# Shaping an antibody against a HicB-like antitoxin

The surface this antibody covers spans a helix, neighbouring strands and several loops, mixing hydrophobic side chains with acidic ones. It belongs to a HicB-like antitoxin domain-containing protein.

Target: MEQRTFTVILQPETDPEFNGYYNAIVPALPGCFSYGANKEEALSNIKEAITVYLEDLESHGEPIPPDTVEQVKVAV

Starting antibody Fv: VH: EVTLKESGPALVKPTQTLTLTCTFSGFSLDSVVIGVGWIRQPPGKALEWLANIIKDDRKKYNPSLKNRLTISKDTSKNQVVLTMTNMDPVDTATYYCARIYHQALDVWGQGTMVTVSS VL: DIQMTQSPSSLSASVGDRVTITCLASEDIIGWLAWYQQKPGKAPKLLIYAASILQSGVPSRFSGSGSGTDYTLTISSLQPEDFATYYCQQVLEIPFTFGGGTKVEIK

This is the structural model for those sequences.
């Protein structure tokens, strides 16, 4: 079993009903979304969501998209 | 086979509260990737997203309607309920429930027409 | 709110024609887009998710493309059963807005 890495964006939930929650999205996988009551739960849930997403891509014969996030340094 | 079906009143008077029930089968709300959403379509007009609910009662609402909408689920009955307060003739539409799979609406109910008139 | 501008609002075409429908998002939606087909009196049906991935059971004459703000649904050879209204929807940010629809009619 080969491991793959994807960038996850975590954002604090702004809805007061869900204060303390985090939303998680995977930019390379359109529609891949999850959440959690804390960062750890959100990351665990997004791993499950990614796994299902990749299984669906394979079942449709679709290629797995590359994770093409780049980091840059800037002088401030 | 995944199915969803909307039920509720066909006629509602202005200011009344609409309650719609989505009864579904062939799936359960026990996965982080699966949810149920509500969408409406006024006669001859475009689709409008209303609300989503997923596992653990996580909910999202259309901000323009948030103070009028409540979504809930009863997983023991495979049902999702939408309540919309203070109905107005402009809310006349066909209301759909649909399964959410990775944010897309992959299976839809047949829809139920709700008319709001005095 | 992310606005979805769909064009054209309607078109007339013949069986066998190549049909192209465009959706323009007011902000970058990074491919978080779905396409639906709706026939009169019926519920919408998902055609394409993730901008370009064909839903199971959808004919291969349908394809989706685009990135950023510009997205396209293409029907390579229009069939009689394809006369319908088509909607795009962005699924990145609430409210998950739909385009205004494109009605494809028999010429």
């Amino acid at each position: 079993m080969e491991q793959r890495t994807f960038t996850v964006i975590l954002q604090p939930e702004t809805d007061p009903e869900f204060n303390g929650y985090y939303n998680a999205i995977v930019p390379a996988l359109p529609g891949c979304f999850s959440y959690g009551a804390n960062k750890e739960e959100a990351l665990s849930n997004i791993k499950e969501a990614i796994t299902v997403y990749l299984e669906d891509l394979e079942s449709h014969g679709e290629p797995i998209p590359p994770d093409t996030v780049e980091q840059v340094k800037v002088a401030v | 086979e995944v199915t969803l079906k909307e039920s509720g009143p066909a006629l509602v008077k202005p200011t009344q509260t609409l309650t719609l029930t989505c009864t579904f089968s062939g799936f359960s709300l026990d996965s982080v990737v699966i949810g149920v959403g509500w969408i409406r379509q006024p006669p001859g007009k475009a689709l409008e997203w209303l609300a989503n609910i997923i596992k653990d009662d996580r909910k999202k609402y259309n901000p323009s309607l948030k103070n009028r909408l409540t979504i809930s689920k009863d997983t023991s009955k495979n049902q999702v309920v939408l309540t919309m307060t203070n109905m107005d003739p402009v809310d006349t539409a066909t209301y759909y429930c649909a399964r959410i799979y990775h944010q897309a609406l992959d299976v839809w109910g047949q829809g139920t027409m709700v008319t709001v008139s005095s | 709110d992310i606005q979805m501008t769909q064009s054209p609002s309607s078109l007339s075409a013949s069986v066998g024609d190549r049909v192209t429908i465009t959706c323009l998002a007011s902000e970058d939606i990074i491919g978080w887009l779905a396409w639906y087909q709706q026939k009169p009196g019926k519920a919408p049906k998902l055609l394409i998710y993730a901008a370009s991935i064909l839903q199971s059971g959808v004919p291969s004459r349908f394809s989706g493309s685009g990135s950023g703000t510009d997205y396209t649904l293409t029907i390579s050879s229009l069939q009689p059963e394809d006369f319908a209204t088509y909607y795009c929807q962005q699924v990145l940010e609430i409210p998950f807005t739909f385009g205004g629809g494109t009605k494809v009619e028999i010429k």

Every structure and outcome here comes from a model's prediction rather than an experiment. HC and LC mark the binder's heavy and light chains, each numbered sequentially. Each mutant is built on the running best and replaces it only by ranking higher.

## 1. HC V33F

Problem: What does a larger hydrophobe do in CDR-H1?

Solution: HC V33F ranks about the same. The ring keeps valine's contacts with target A49 and V52 and adds E48, but covering more helix brings no evident benefit.

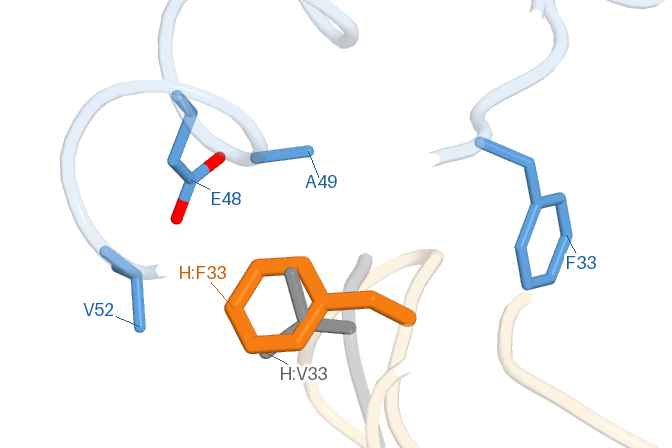
HC V33F, old side chain gray and new orange, with target F33, E48, A49 and V52 in blue. Each close-up shows one of several predicted models, with close polar atoms joined by dashes; some don't hold up in repeat predictions, and the text doesn't count them.

## 2. HC D57H

Problem: How does histidine compare with aspartate in CDR-H2?

Solution: HC D57H leaves the ranking level. A glancing contact with target F18 gives way to packing against Y35, while HC K55 loses its backbone hydrogen bond to that tyrosine, possibly cancelling any gain.

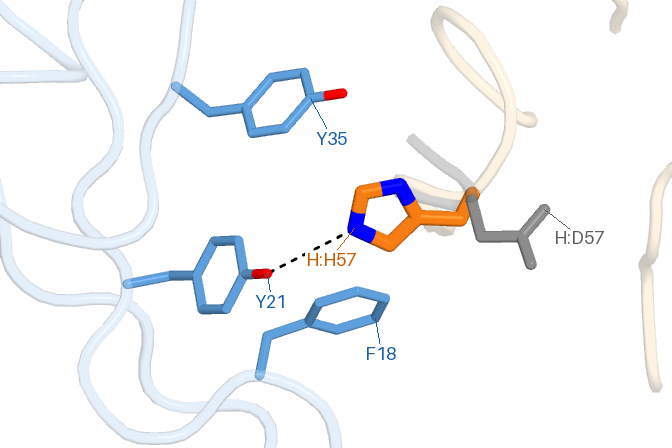
HC D57H with target F18, Y21 and Y35.

## 3. HC I54F + LC Y49F

Problem: What happens with phenylalanines in CDR-H2 and the LC framework?

Solution: HC I54F + LC Y49F ranks higher and becomes the running best. HC F54 reaches target F33 as well as Y35, plausibly suiting this aromatic strand, and HC H102 gains a hydrogen bond to target D56. Either LC ring only grazes target H60. This comparison cannot separate the swaps.

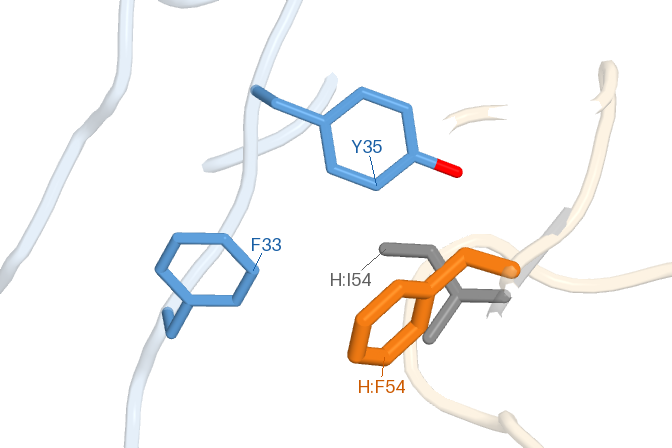
HC I54F with target F33 and Y35.

## 4. LC A50I

Problem: How does a branched side chain fare in CDR-L2?

Solution: LC A50I ranks far lower. Alanine rests against target P30, whereas isoleucine yields no reliable binding arrangement. Crowding is a plausible cause.

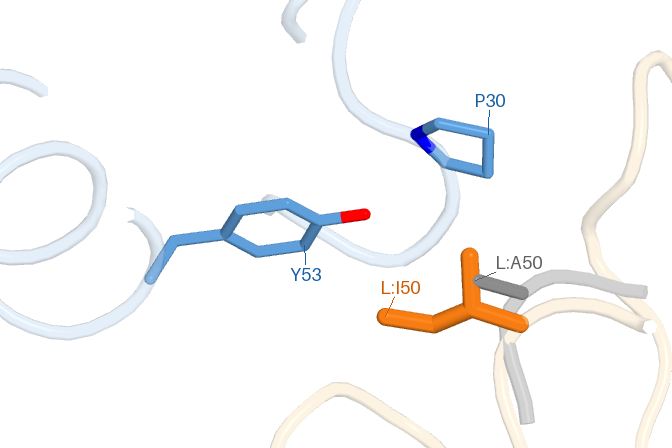
LC A50I with target P30 and Y53.

## 5. LC L92I

Problem: Does moving a side-chain branch matter in CDR-L3?

Solution: LC L92I performs similarly in silico. Leucine only brushes target I25 and isoleucine makes no lasting contact, suggesting a peripheral position.

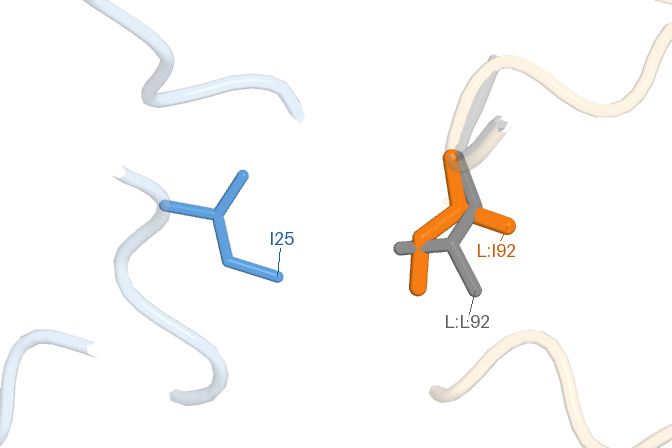
LC L92I with target I25.

## 6. HC R58L

Problem: What follows from trading charge for a hydrophobe in CDR-H2?

Solution: With HC R58L, the modelled interaction gets stronger, and the swap stays. Arginine's salt bridge to target E13, hydrogen bond to N23 and contact with Y21 disappear. Leucine keeps target F18 and Y35 and adds F33, suggesting this aromatic patch prefers a nonpolar partner.

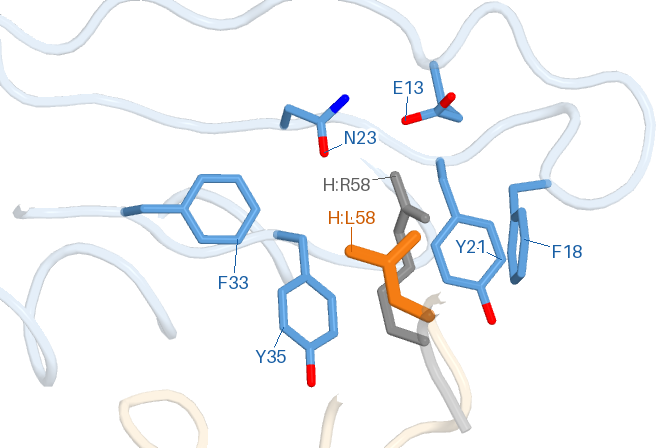
HC R58L with target E13, F18, Y21, N23, F33 and Y35.

## 7. LC G31A

Problem: What does one extra methyl do in CDR-L1?

Solution: LC G31A roughly ties the running best. Alanine sits against target P30, which glycine hardly reaches, but the addition seems too small to matter.

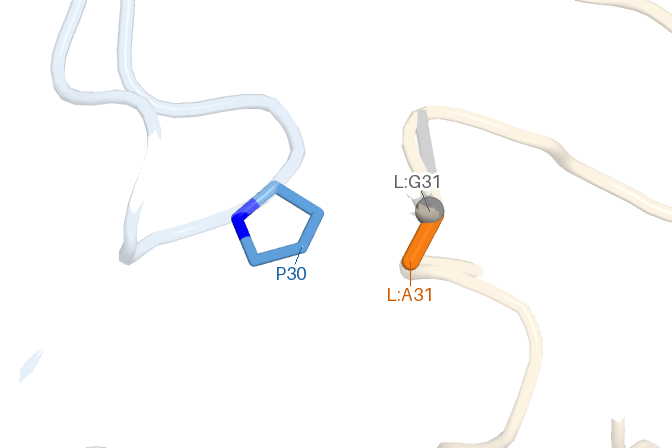
LC G31A with target P30.

## 8. HC A104F

Problem: How does a ring compare with alanine in CDR-H3?

Solution: HC A104F outperforms the running best in silico and replaces it. Alanine has no consistent partner, while phenylalanine covers target P30 and G31, a loop that probably offers a flat resting place. LC W32 also gains a hydrogen bond to the backbone of target P27.

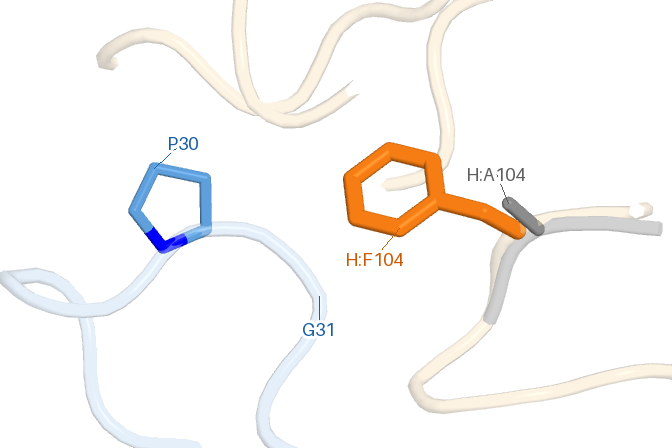
HC A104F with target P30 and G31.

## 9. LC A50M

Problem: What about a long, flexible side chain in CDR-L2?

Solution: The modelled interaction gets much weaker with LC A50M. Methionine extends beyond target P30 to Y53 and L57, while LC S56 loses its hydrogen bond to target H60. As with isoleucine, bulk may disturb a close fit.

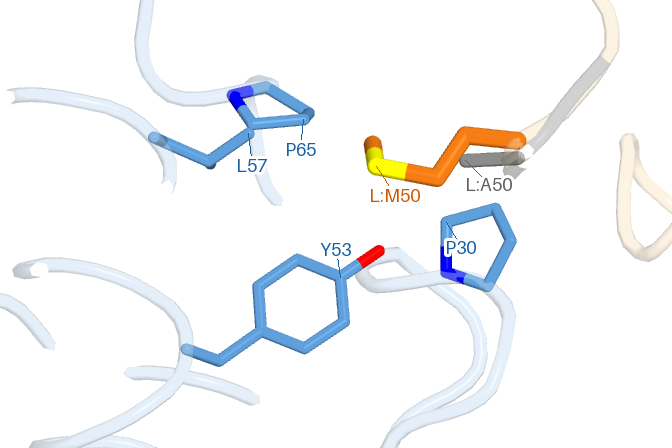
LC A50M with target P30, Y53, L57 and P65.

## 10. HC V33P + HC Y101F

Problem: What comes of adding proline to CDR-H1 and removing a CDR-H3 hydroxyl?

Solution: HC V33P + HC Y101F ranks lower. Proline gives up valine's contact with target A49. Phenylalanine lies against target V52 and D56 but cannot make tyrosine's hydrogen bond to the latter. Either loss could contribute.

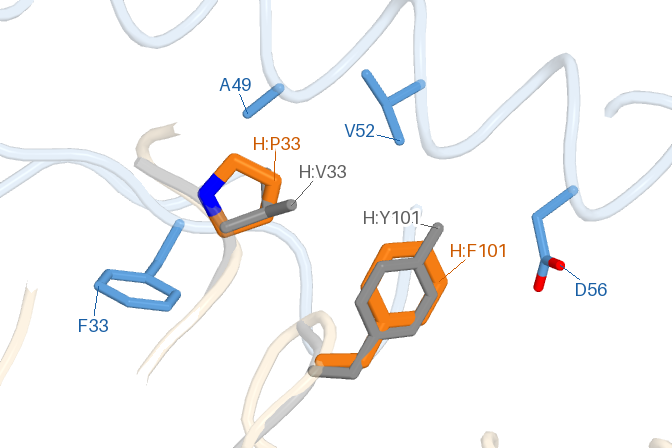
HC V33P + HC Y101F with target F33, A49, V52 and D56.

## 11. LC I30Y

Problem: Does tyrosine suit this CDR-L1 position?

Solution: LC I30Y underperforms in silico. Isoleucine fits against target P27, whereas tyrosine merely skims P27 and P30, perhaps because its shape matches the loop poorly.

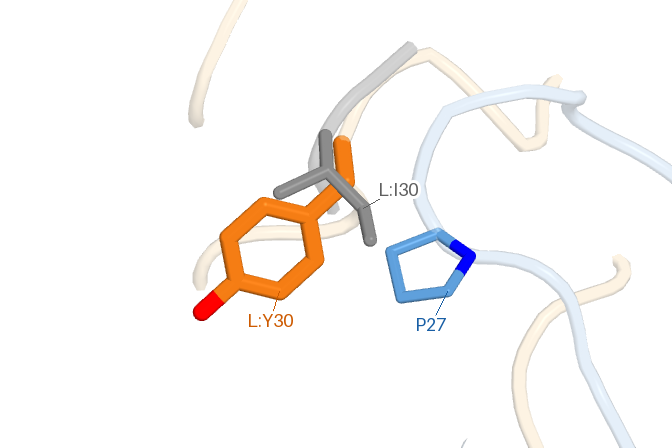
LC I30Y with target P27.

## 12. HC D56G + LC F49Y

Problem: What if CDR-H2 loses an acid and the LC framework regains tyrosine?

Solution: The ranking holds steady for HC D56G + LC F49Y. Glycine removes a negative charge near target E41 but loses packing and a backbone hydrogen bond with Y35, effects that may offset each other. The LC ring's contact with target H60 loosens.

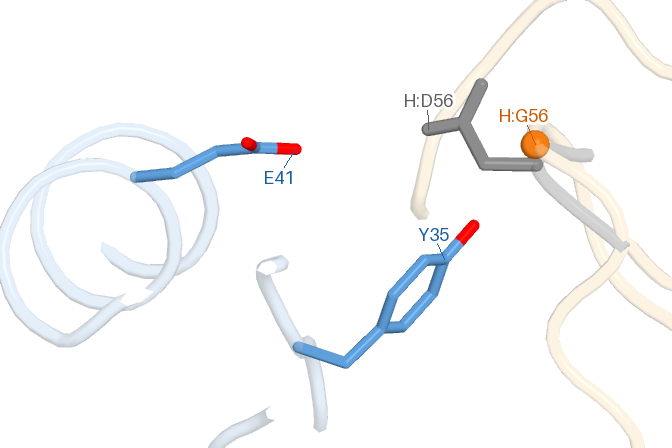
HC D56G with target Y35 and E41.

## 13. HC H102T + HC F104Y

Problem: How do two hydroxyl-bearing residues fare in CDR-H3?

Solution: HC H102T + HC F104Y weakens the modelled interaction. Threonine largely abandons histidine's contacts with target A49, V52 and Y53. Tyrosine still covers target P30 and G31 and adds hydrogen bonds to their backbone. Lost helix packing may be responsible, though neither swap is tested alone.

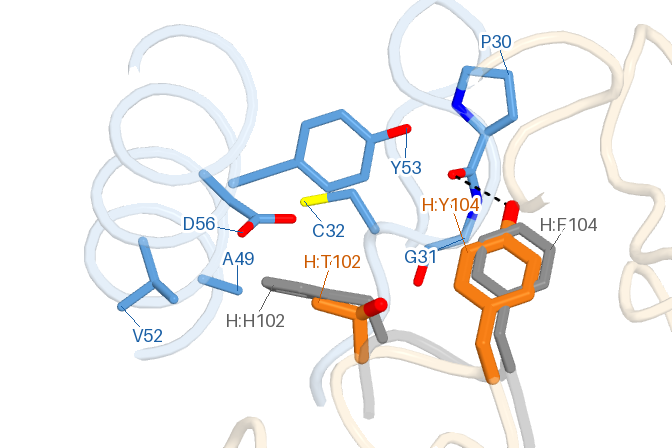
HC H102T + HC F104Y with target P30, G31, A49, V52 and Y53.

## 14. HC K55Q + LC S56E

Problem: What does shifting CDR-H2 and CDR-L2 toward negative charge do?

Solution: HC K55Q + LC S56E ranks lower. Glutamine preserves the backbone hydrogen bond to target Y35, but glutamate loses serine's bond to target H60. That loss, or poorer charge matching with an acidic surface, could explain it.

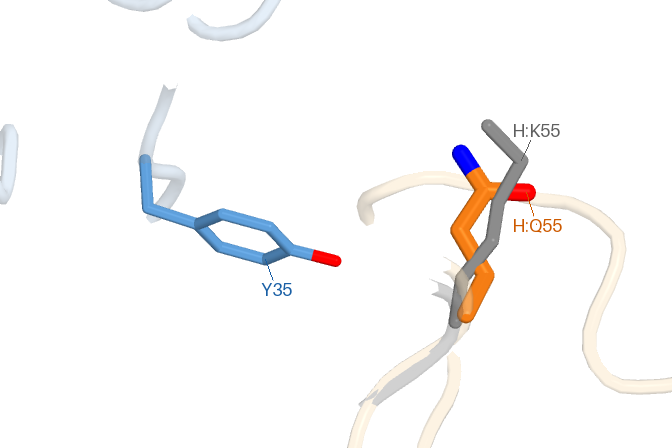
HC K55Q with target Y35.

## 15. HC H102D + LC L54T

Problem: How does an acid in CDR-H3 combine with threonine in CDR-L2?

Solution: In silico, HC H102D + LC L54T underperforms. Aspartate keeps target Y53 but loses A49 and V52, and sits near target D56, which may repel it. LC position 54 hardly meets target H60 either way, so suspicion falls on the HC swap, without proof.

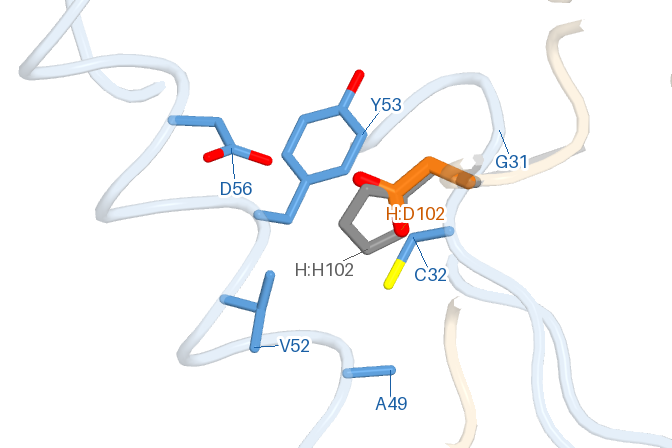
HC H102D with target A49, V52, Y53 and D56.

## 16. LC F49Y

Problem: Does the framework hydroxyl matter on its own?

Solution: LC F49Y ranks about level, although tyrosine touches target H60 more lightly than phenylalanine. This points to HC I54F as the likely source of mutant 3's gain.

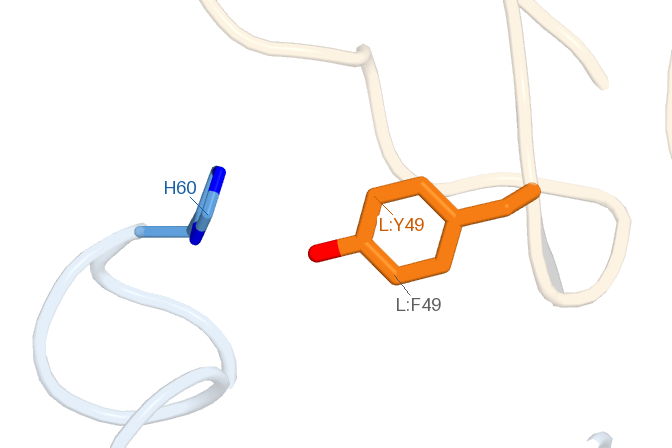
LC F49Y with target H60.

## 17. HC Y101K

Problem: What does a positive charge do in CDR-H3?

Solution: HC Y101K leaves the modelled interaction essentially unchanged. A salt bridge to target D56 replaces tyrosine's hydrogen bond and packing there, apparently an even trade.

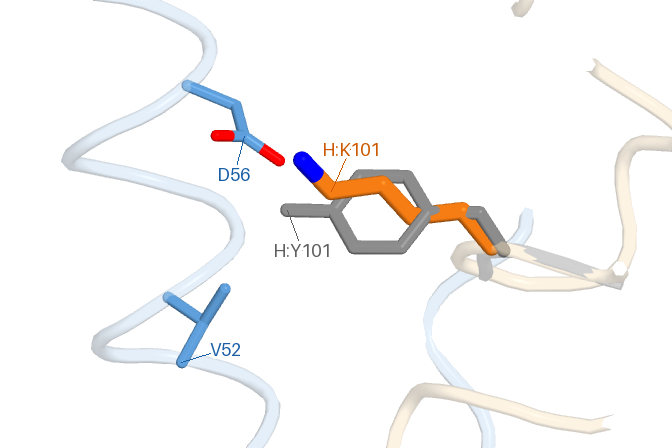
HC Y101K with target V52 and D56.

## 18. HC L58F

Problem: How does phenylalanine compare with leucine in CDR-H2?

Solution: HC L58F ranks higher and is kept. The ring retains target F18 and Y35, gives up F33, and reaches E13 and Y21. Broader packing in this aromatic patch seems to outweigh the loss of backbone hydrogen bonds from HC K55 and HC D56 to target Y35.

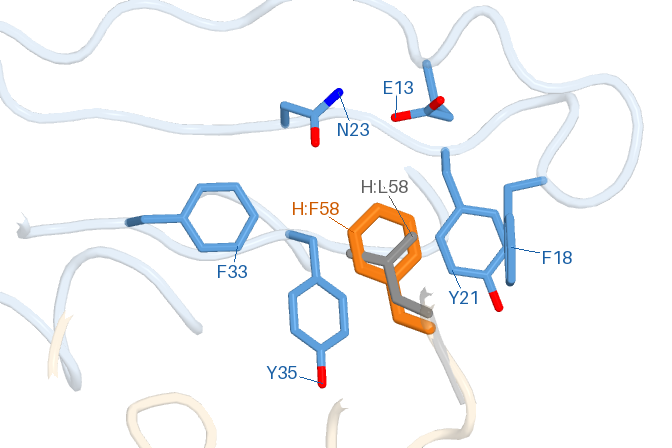
HC L58F with target E13, F18, Y21, F33 and Y35.

## What this target wants

The overall best carries HC I54F + HC R58F + HC A104F + LC Y49F. It ranks far higher than the start, with a confidently predicted interface.

Final design: VH: EVTLKESGPALVKPTQTLTLTCTFSGFSLDSVVIGVGWIRQPPGKALEWLANIFKDDFKKYNPSLKNRLTISKDTSKNQVVLTMTNMDPVDTATYYCARIYHQFLDVWGQGTMVTVSS VL: DIQMTQSPSSLSASVGDRVTITCLASEDIIGWLAWYQQKPGKAPKLLIFAASILQSGVPSRFSGSGSGTDYTLTISSLQPEDFATYYCQQVLEIPFTFGGGTKVEIK

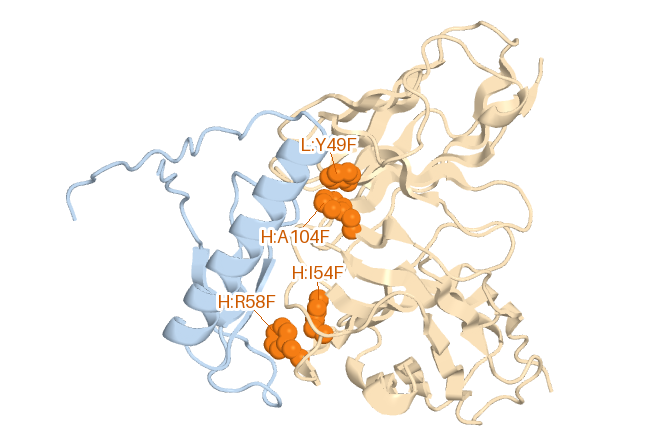
The final complex, target pale blue and binder pale orange, with side chains changed from the start as orange spheres.

The predictions favor phenylalanine at HC 54 and HC 58, against the target's aromatic patch of F18, Y21, F33 and Y35, and at HC 104, over target P30 and G31. Around that same loop, they favor a small alanine at LC 50 and isoleucine over tyrosine at LC 30. LC W32 covers much of the loop, and HC K59, K60 and K66 pair with target E17, E13 and D15, though these binder residues are never varied.

Along the helix, the predictions support tyrosine or lysine at HC 101 as a partner for target D56. They also lean toward keeping HC H102 against the helix and LC S56 near target H60, and away from added negative charge, although that evidence comes from paired swaps. The clearest thing to avoid is bulk at LC 50, where even extra contacts come with much weaker predicted binding.